# Reshaping a minibinder against a cupin protein

The target was a cupin type-2 domain-containing protein, possibly just one domain of it, and the starting design was a helical minibinder of 85 residues. All structures and binding effects described here were computed rather than measured.

Target sequence: MPTDLSSQYVFLDAAGHATALAGGDAFWSQPKEDLARYGRGWLVSEYACARDWPQWEMHPQADEIVRLMAGAADLHLEGPAGARVVRLRAGDAYVVPRGAWHTLKVVESCRILHITMGAGTQHRPV

Starting binder: GEEEGLTEKERKRRRLYRKLHRLFMRAIEDPKAREEVYKELDEIAKGSEELQEIVEEFKKNVEDREFFPMLMGLLNEFVDKILAR

Structure prediction before any mutation:
């Protein structure tokens, strides 16, 4: 059965084993200590996004891959390399460096694939 | 089950998480319940700027289901800060 990333996620652990998981609300409703195990490898997930993110986000453990699957957005980054804005259109991928604060400003209602090592992720309001 | 082998501290956190998860979900899923939930959250946050900031961020974003992961992040933060008091 193919994995539908709109409703299931894939966890790729450090040993290279991939596991399909229930995604969406059920995944994110788990308490922090249950989610922690998915922060020590890469979670492959996909989200719809029609509004600017209300938060900046930073992943300290590893680079993140994002790919815009549909629509268009501006990815705003702040990190050791300075401030940047990257326009992403459908098909574009970008490597968000570990330690870089980033947020998304929507240009056209979009869908975004994320490949994220989530341990230690921090947030702050825009 | 899932609680087997957990410390008392971990069991306490899970119980608080479950209670507050229900409260957050009431506000997320039922617009008519929001005023009642906000009163409860404001009372819990009374005297703590950190907790009050979390409640205000939750209120700002409660209607937007595309930010559900962020709303759950706020819940976990809220639980952590309560337990740290």
């Amino acid at each position: 059965m193919p994995t539908d990333l709109s409703s299931q996620y894939v966890f790729l652990d450090a040993a290279g084993h991939a596991t399909a998981l229930a995604g969406g609300d059920a995944f994110w409703s788990q308490p922090k200590e249950d989610l922690a195990r998915y922060g020590r490898g890469w979670l492959v997930s996909e989200y719809a996004c029609a509004r600017d993110w209300p938060q900046w986000e930073m992943h300290p453990q590893a680079d993140e891959i994002v790919r815009l699957m549909a629509g268009a957005a501006d990815l705003h980054l702040e990190g050791p390399a300075g401030a940047r804005v990257v326009r992403l259109r459908a098909g574009d991928a970008y490597v968000v460096p570990r330690g870089a604060w980033h947020t998304l400003k929507v240009v056209e209602s979009c869908r975004i694939l994320h490949i994220t090592m989530g341990a230690g992720t921090q947030h702050r309001p825009v | 089950g899932e609680e087997e082998g957990l410390t008392e501290k971990e069991r306490k956190r899970r119980r608080l998480y479950r209670k507050l998860h229900r409260l957050f979900m009431r506000a997320i899923e039922d617009p008519k319940a929001r005023e009642e939930v906000y009163k409860e959250l404001d009372e819990i946050a009374k005297g703590s700027e950190e907790l009050q900031e979390i409640v205000e961020e939750f209120k700002k974003n409660v209607e937007d289901r595309e930010f559900f992961p962020m709303l759950m992040g706020l819940l976990n933060e809220f639980v952590d800060k309560i337990l740290a008091r």

The binder sat mainly on its helices 1 and 4. In helix 4, F68, P69 and M72 gathered around target W28, while F67 and M70 joined N61 of helix 3 against target P54. Binder E66 and N76 hydrogen-bonded to the target backbone, and Y17 and H21 of helix 1 met target S29. Salt bridges linked binder R13, R14, D64, R65 and D80 to target E33, D34, R51, D25 and K32, respectively.

Each step made two replacements in the incumbent, the best binder so far.

## 1. Positions 57 and 67

Next to the incumbent, the variant with E to Q at position 57 and F to Y at position 67 was predicted to bind about equally well. In helix 3, Q57 lost a faint touch on target P54 and P125. Y67 stayed against target P54 but traded contact with R51 and W53 for a hydrogen bond to the D52 backbone, perhaps an even exchange. Neither replacement was kept.

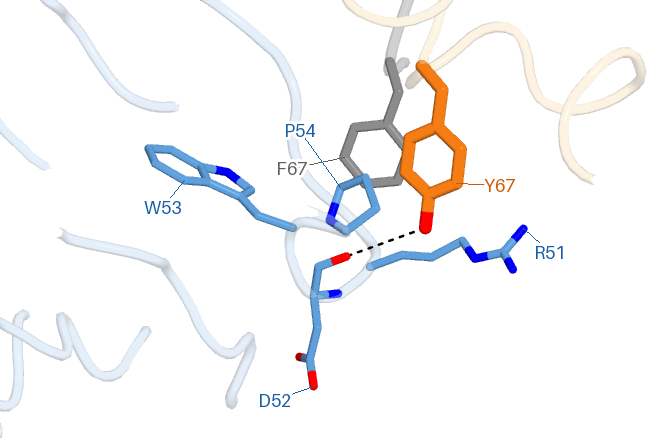
F to Y at position 67, with the old side chain gray, the new one orange, and target R51, D52, W53 and P54 blue. Here and below, any dashes link polar atoms that lie close in one sampled model; the text goes by what most predictions agree on, which may be fewer bonds.

## 2. Positions 70 and 80

M to A at position 70 and D to Y at position 80, placed in the incumbent, shifted predicted binding sharply for the worse. The variant could not be placed reliably, leaving only the old contacts as clues. Alanine may be too short to follow methionine to target P54 and Q55, and tyrosine lacks the charge that paired with target K32.

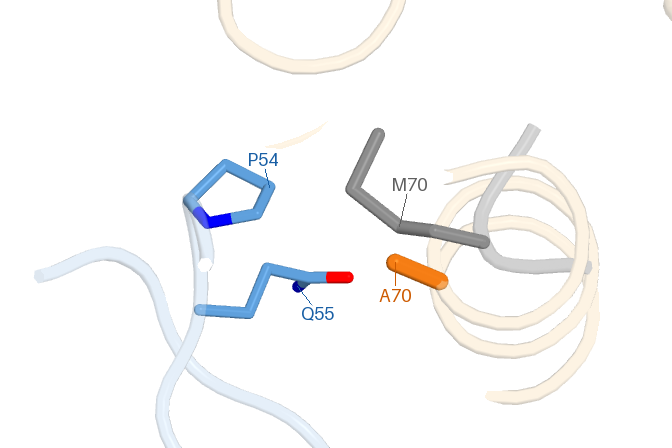
M to A at position 70, beside target P54 and Q55.

## 3. Positions 57 and 69

Once E to D at position 57 and P to M at position 69 were made, the modelled interaction was severely undermined. No dependable arrangement emerged. Binder E57 had been marginal, whereas P69 had rested on target W28, making the loss of that compact, rigid ring the likelier cause.

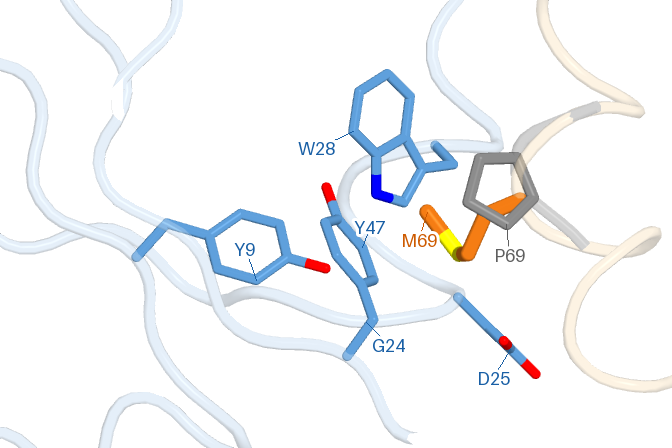
P to M at position 69, overlaid on the earlier pose near target D25, W28 and Y47.

## 4. Positions 68 and 80

With F to T at position 68 and D to E at position 80, the design was predicted to bind far worse than the incumbent. Its placement was uncertain. Glutamate retained the charge suited to target K32, so suspicion fell more on threonine, a small substitute for the ring that had covered target D25 and W28.

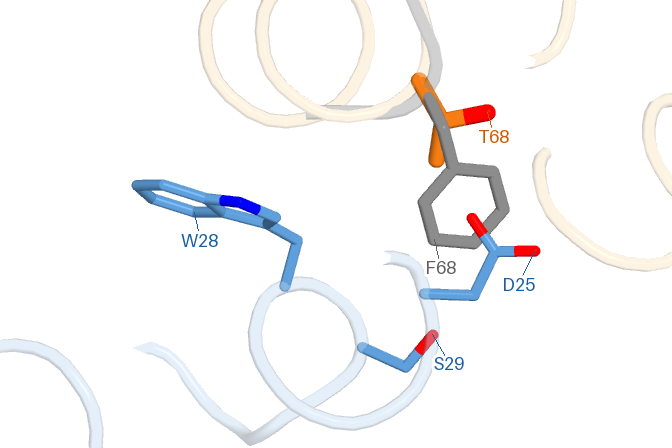
F to T at position 68, beside target D25, W28 and S29.

## 5. Positions 68 and 76

Introducing F to K at position 68 and N to W at position 76 greatly weakened computed binding, and no convincing complex formed. Lysine put a charge where a ring had met target W28, while bulky tryptophan replaced the small amide bonded to the backbone of target K32. Either could have been responsible.

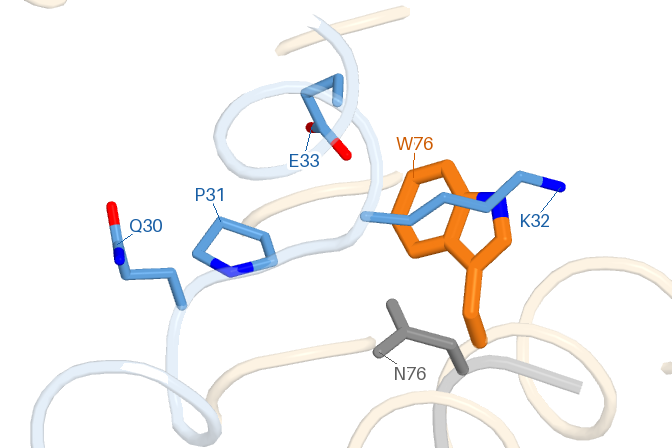
N to W at position 76, overlaid on the earlier pose near target Q30, P31, K32 and E33.

## 6. Positions 17 and 73

After Y to H at position 17 and G to L at position 73, the predicted interaction was strengthened. H17 kept contact with target P31 but gave up tyrosine's hydrogen bonds to the S29 and Q30 backbone. In helix 4, L73 reached target W28 and H123, where glycine had made no lasting contact.

The added nonpolar surface, or leucine's greater liking for helices, may have outweighed both the lost bonds and a new approach between two positive charges, binder R14 and target R37. The replacements were not tested separately, and both entered the incumbent.

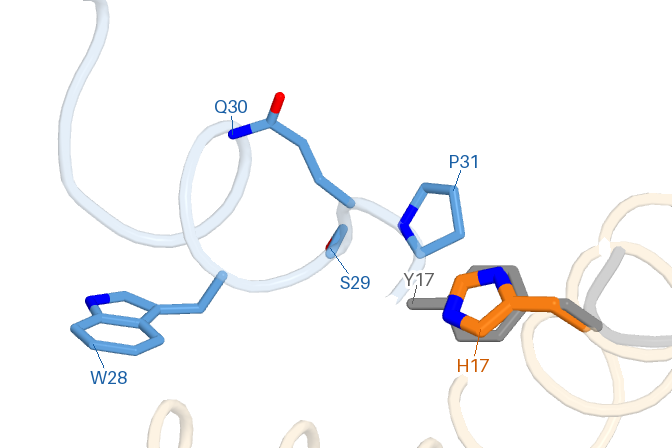
Y to H at position 17, beside target S29, Q30 and P31.

## 7. Positions 61 and 70

The variant with N to F at position 61 and M to F at position 70 was expected to bind about as well as the new incumbent. F61 met target P54 as asparagine had, and F70 touched P54 as well as Q55. However, binder E57 lost contact with target P125, and binder L73 with target W28, possibly cancelling any gain. The incumbent stayed.

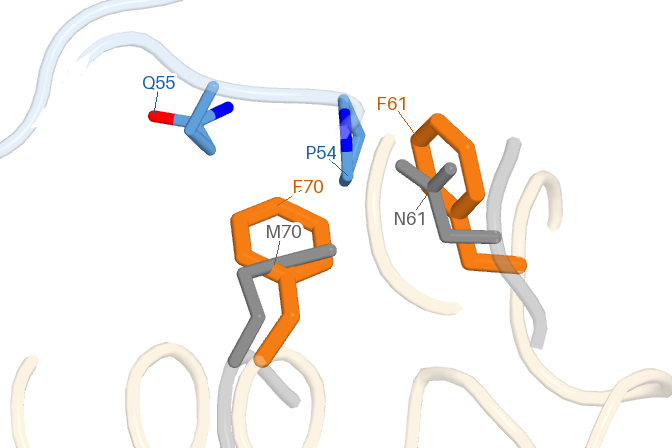
N to F at position 61 and M to F at position 70, beside target P54 and Q55.

## 8. Positions 67 and 77

F to N at position 67 and E to D at position 77, placed in the incumbent, shifted predicted binding favorably. The contacts did not explain why. F67 had lain against target R51 and P54, whereas N67 only grazed P54. Position 77, also in helix 4, had no persistent partner before or after, and binder L73 lost target H123. Both replacements were carried forward.

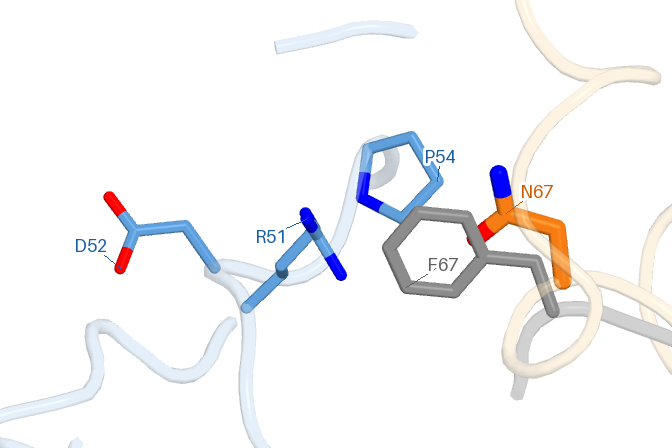
F to N at position 67, beside target R51, D52 and P54.

## 9. Positions 64 and 66

Making D to L at position 64 and E to F at position 66 badly undermined the computed interaction, leaving no trustworthy pose. D64, in the loop before helix 4, had paired with target R51, and E66 had hydrogen-bonded to the backbone of target A50 and R51. Nonpolar side chains can do neither job, which probably mattered.

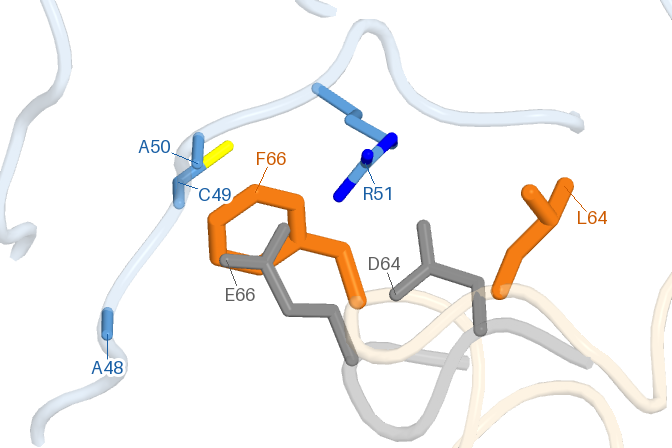
D to L at position 64 and E to F at position 66, overlaid on the earlier pose near target C49, A50 and R51.

## 10. Positions 17 and 68

Compared with the incumbent, the variant with H to L at position 17 and F to Y at position 68 was predicted to bind much worse. How it would sit was unclear. Tyrosine adds only a hydroxyl, but that may fit poorly beside target D25 and W28. Alternatively, leucine may have disturbed histidine's former contact with target P31.

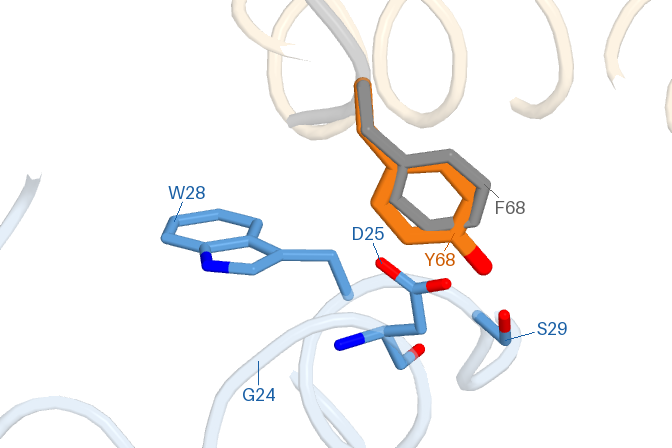
F to Y at position 68, overlaid on the earlier pose near target G24, D25, W28 and S29.

## 11. Positions 13 and 57

R to N at position 13 and E to Q at position 57 left predicted binding about where it was. N13 lost the salt bridge to target E33, which binder E10 now approached with its own negative charge. Q57 still touched target P125. The bridge therefore seemed dispensable, though neither replacement was adopted.

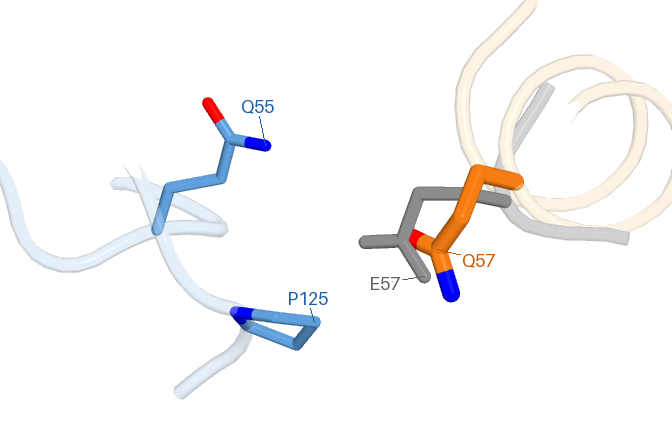
E to Q at position 57, beside target Q55 and P125.

## 12. Positions 68 and 80

Once F to I at position 68 and D to L at position 80 were made, the modelled interaction was greatly weakened, with no reliable binding geometry. Leucine could not form the salt bridge to target K32. Isoleucine remained hydrophobic, but its branched shape may have been a poor match for target W28.

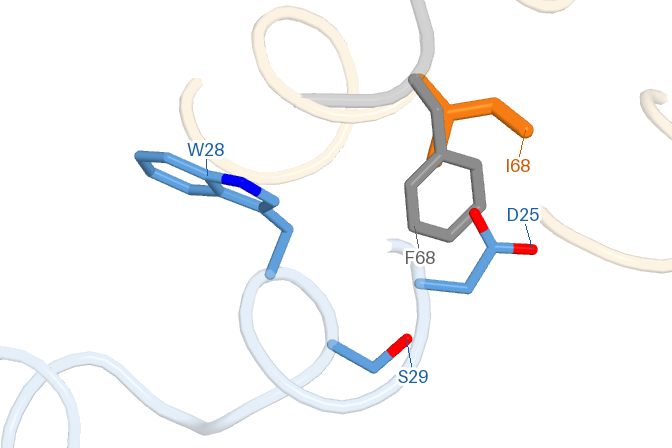
F to I at position 68, overlaid on the earlier pose near target D25, W28 and S29.

## 13. Positions 51 and 68

With L to A at position 51 and F to V at position 68, predicted binding fell far below the incumbent's. V68 lost target W28 and only brushed D25. Binder E66 lost its hydrogen bond to the backbone of target R51, and binder R14 was no longer near target R37.

Binder position 51, in helix 3, had no regular target contact in either form. This pointed to the missing phenyl ring, although alanine could also have loosened the binder's own fold.

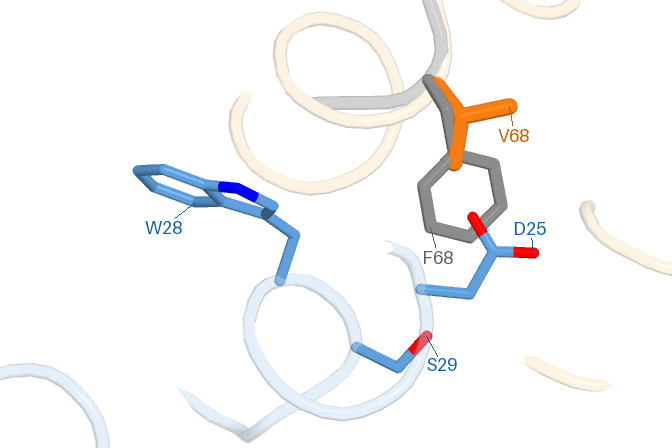
F to V at position 68, beside target D25, W28 and S29.

## 14. Positions 17 and 76

Putting H to Y at position 17 and N to Y at position 76 into the incumbent shifted computed binding steeply downward. Y17 regained a hydrogen bond to the backbone of target S29. Y76 moved its backbone hydrogen bond from target K32 to Q30 and reached L35, while binder L73 recovered target H123.

Meanwhile, binder R14 lost its salt bridge to target D34 and its proximity to R37, and binder H21 no longer nestled against target S29. The two larger rings may have unseated helix 1.

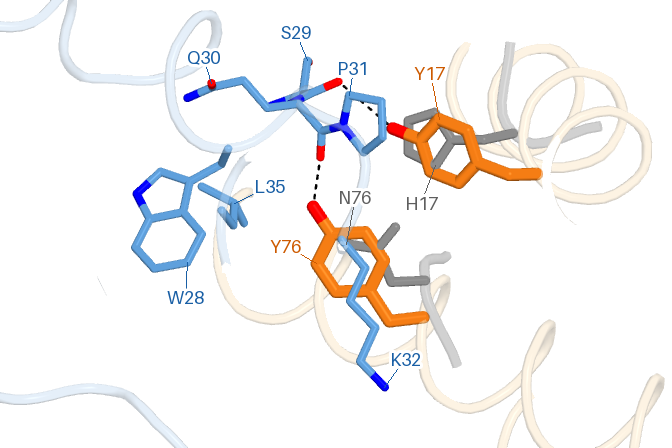
H to Y at position 17 and N to Y at position 76, beside target S29, Q30, P31, K32 and L35.

## 15. Positions 57 and 70

After E to L at position 57 and M to I at position 70, the predicted interaction was undermined. L57 still met target P125, and I70 kept target Q55 while adding P54, so the contacts offered no clear explanation.

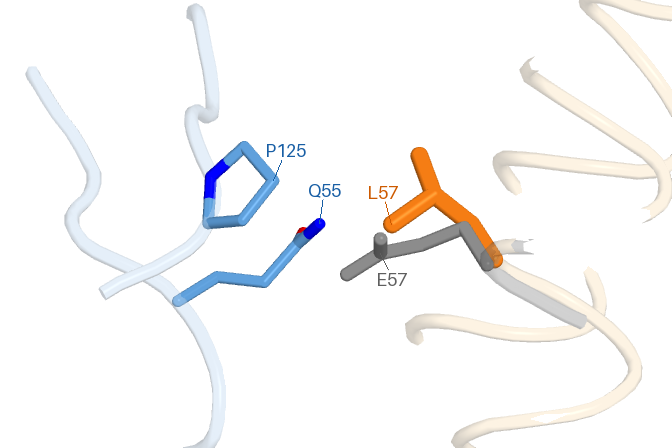
E to L at position 57, beside target Q55 and P125.

## 16. Positions 64 and 69

Next to the incumbent, the variant with D to W at position 64 and P to Y at position 69 was expected to bind far worse. It found no well-defined seat. Tryptophan removed the charge that paired with target R51, and tyrosine may have been too large for proline's place against target W28.

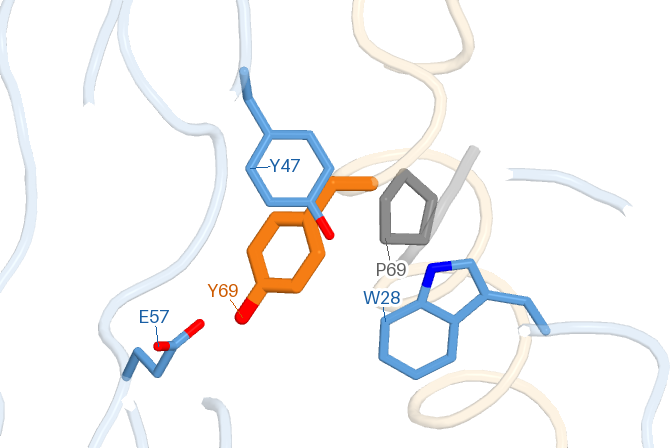
P to Y at position 69, beside the target's W28, Y47 and E57.

## 17. Positions 66 and 69

E to I at position 66 and P to L at position 69 sharply reduced predicted binding, and the complex could not be modelled with confidence. Isoleucine's side chain cannot hydrogen-bond to the backbone of target A50 and R51, and leucine may have spoiled the close fit at target W28.

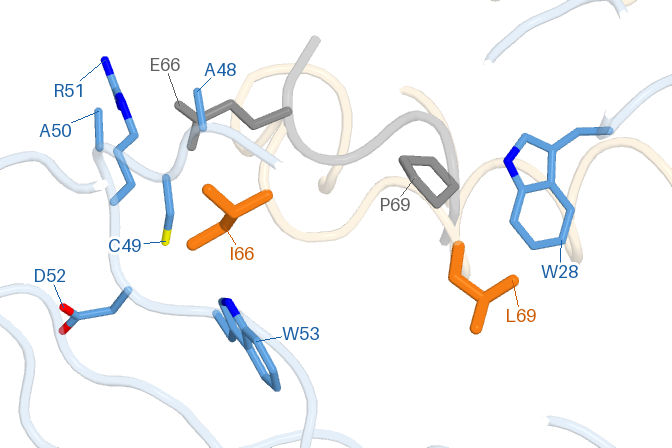
E to I at position 66 and P to L at position 69, near target W28, C49, A50 and R51.

## The final design

The best design came from step 8. It carried Y to H at position 17, F to N at position 67, G to L at position 73 and E to D at position 77. It was predicted to bind far better than the start, with a confidently modelled interface.

Final binder: GEEEGLTEKERKRRRLHRKLHRLFMRAIEDPKAREEVYKELDEIAKGSEELQEIVEEFKKNVEDRENFPMLMLLLNDFVDKILAR

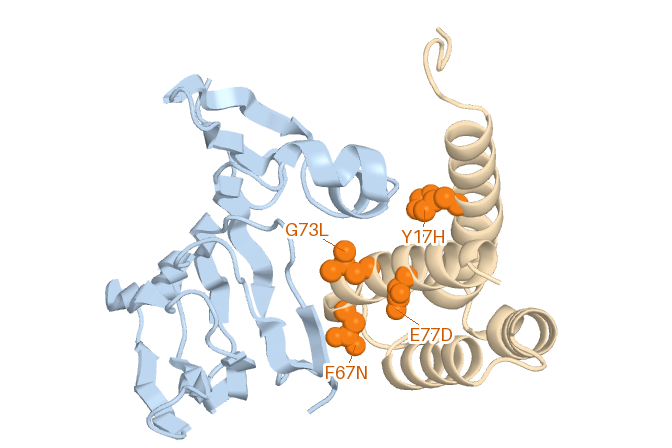
The final complex, with the target pale blue, the binder pale orange and the side chains that differ from the start as orange spheres.

## What this target wants

The predictions favor a snug nonpolar cluster around target W28, built from binder F68, P69, M72 and L73. Every variant that replaced F68 or P69 fared far worse, although each carried a second change. Around that cluster, they favor keeping binder D64 and E66 for target R51 and the neighboring backbone, and the small amide N76 and acidic D80 for target K32. These preferences also rest on paired replacements.

Binder positions 13, 61 and 67 appeared more forgiving, and the best design had modest polar side chains at 17 and 67. The predictions argue against removing the phenyl ring at 68, enlarging 69 or 76, or trading the acids at 64, 66 and 80 for hydrophobic bulk. Extra contacts alone did not ensure better predicted binding.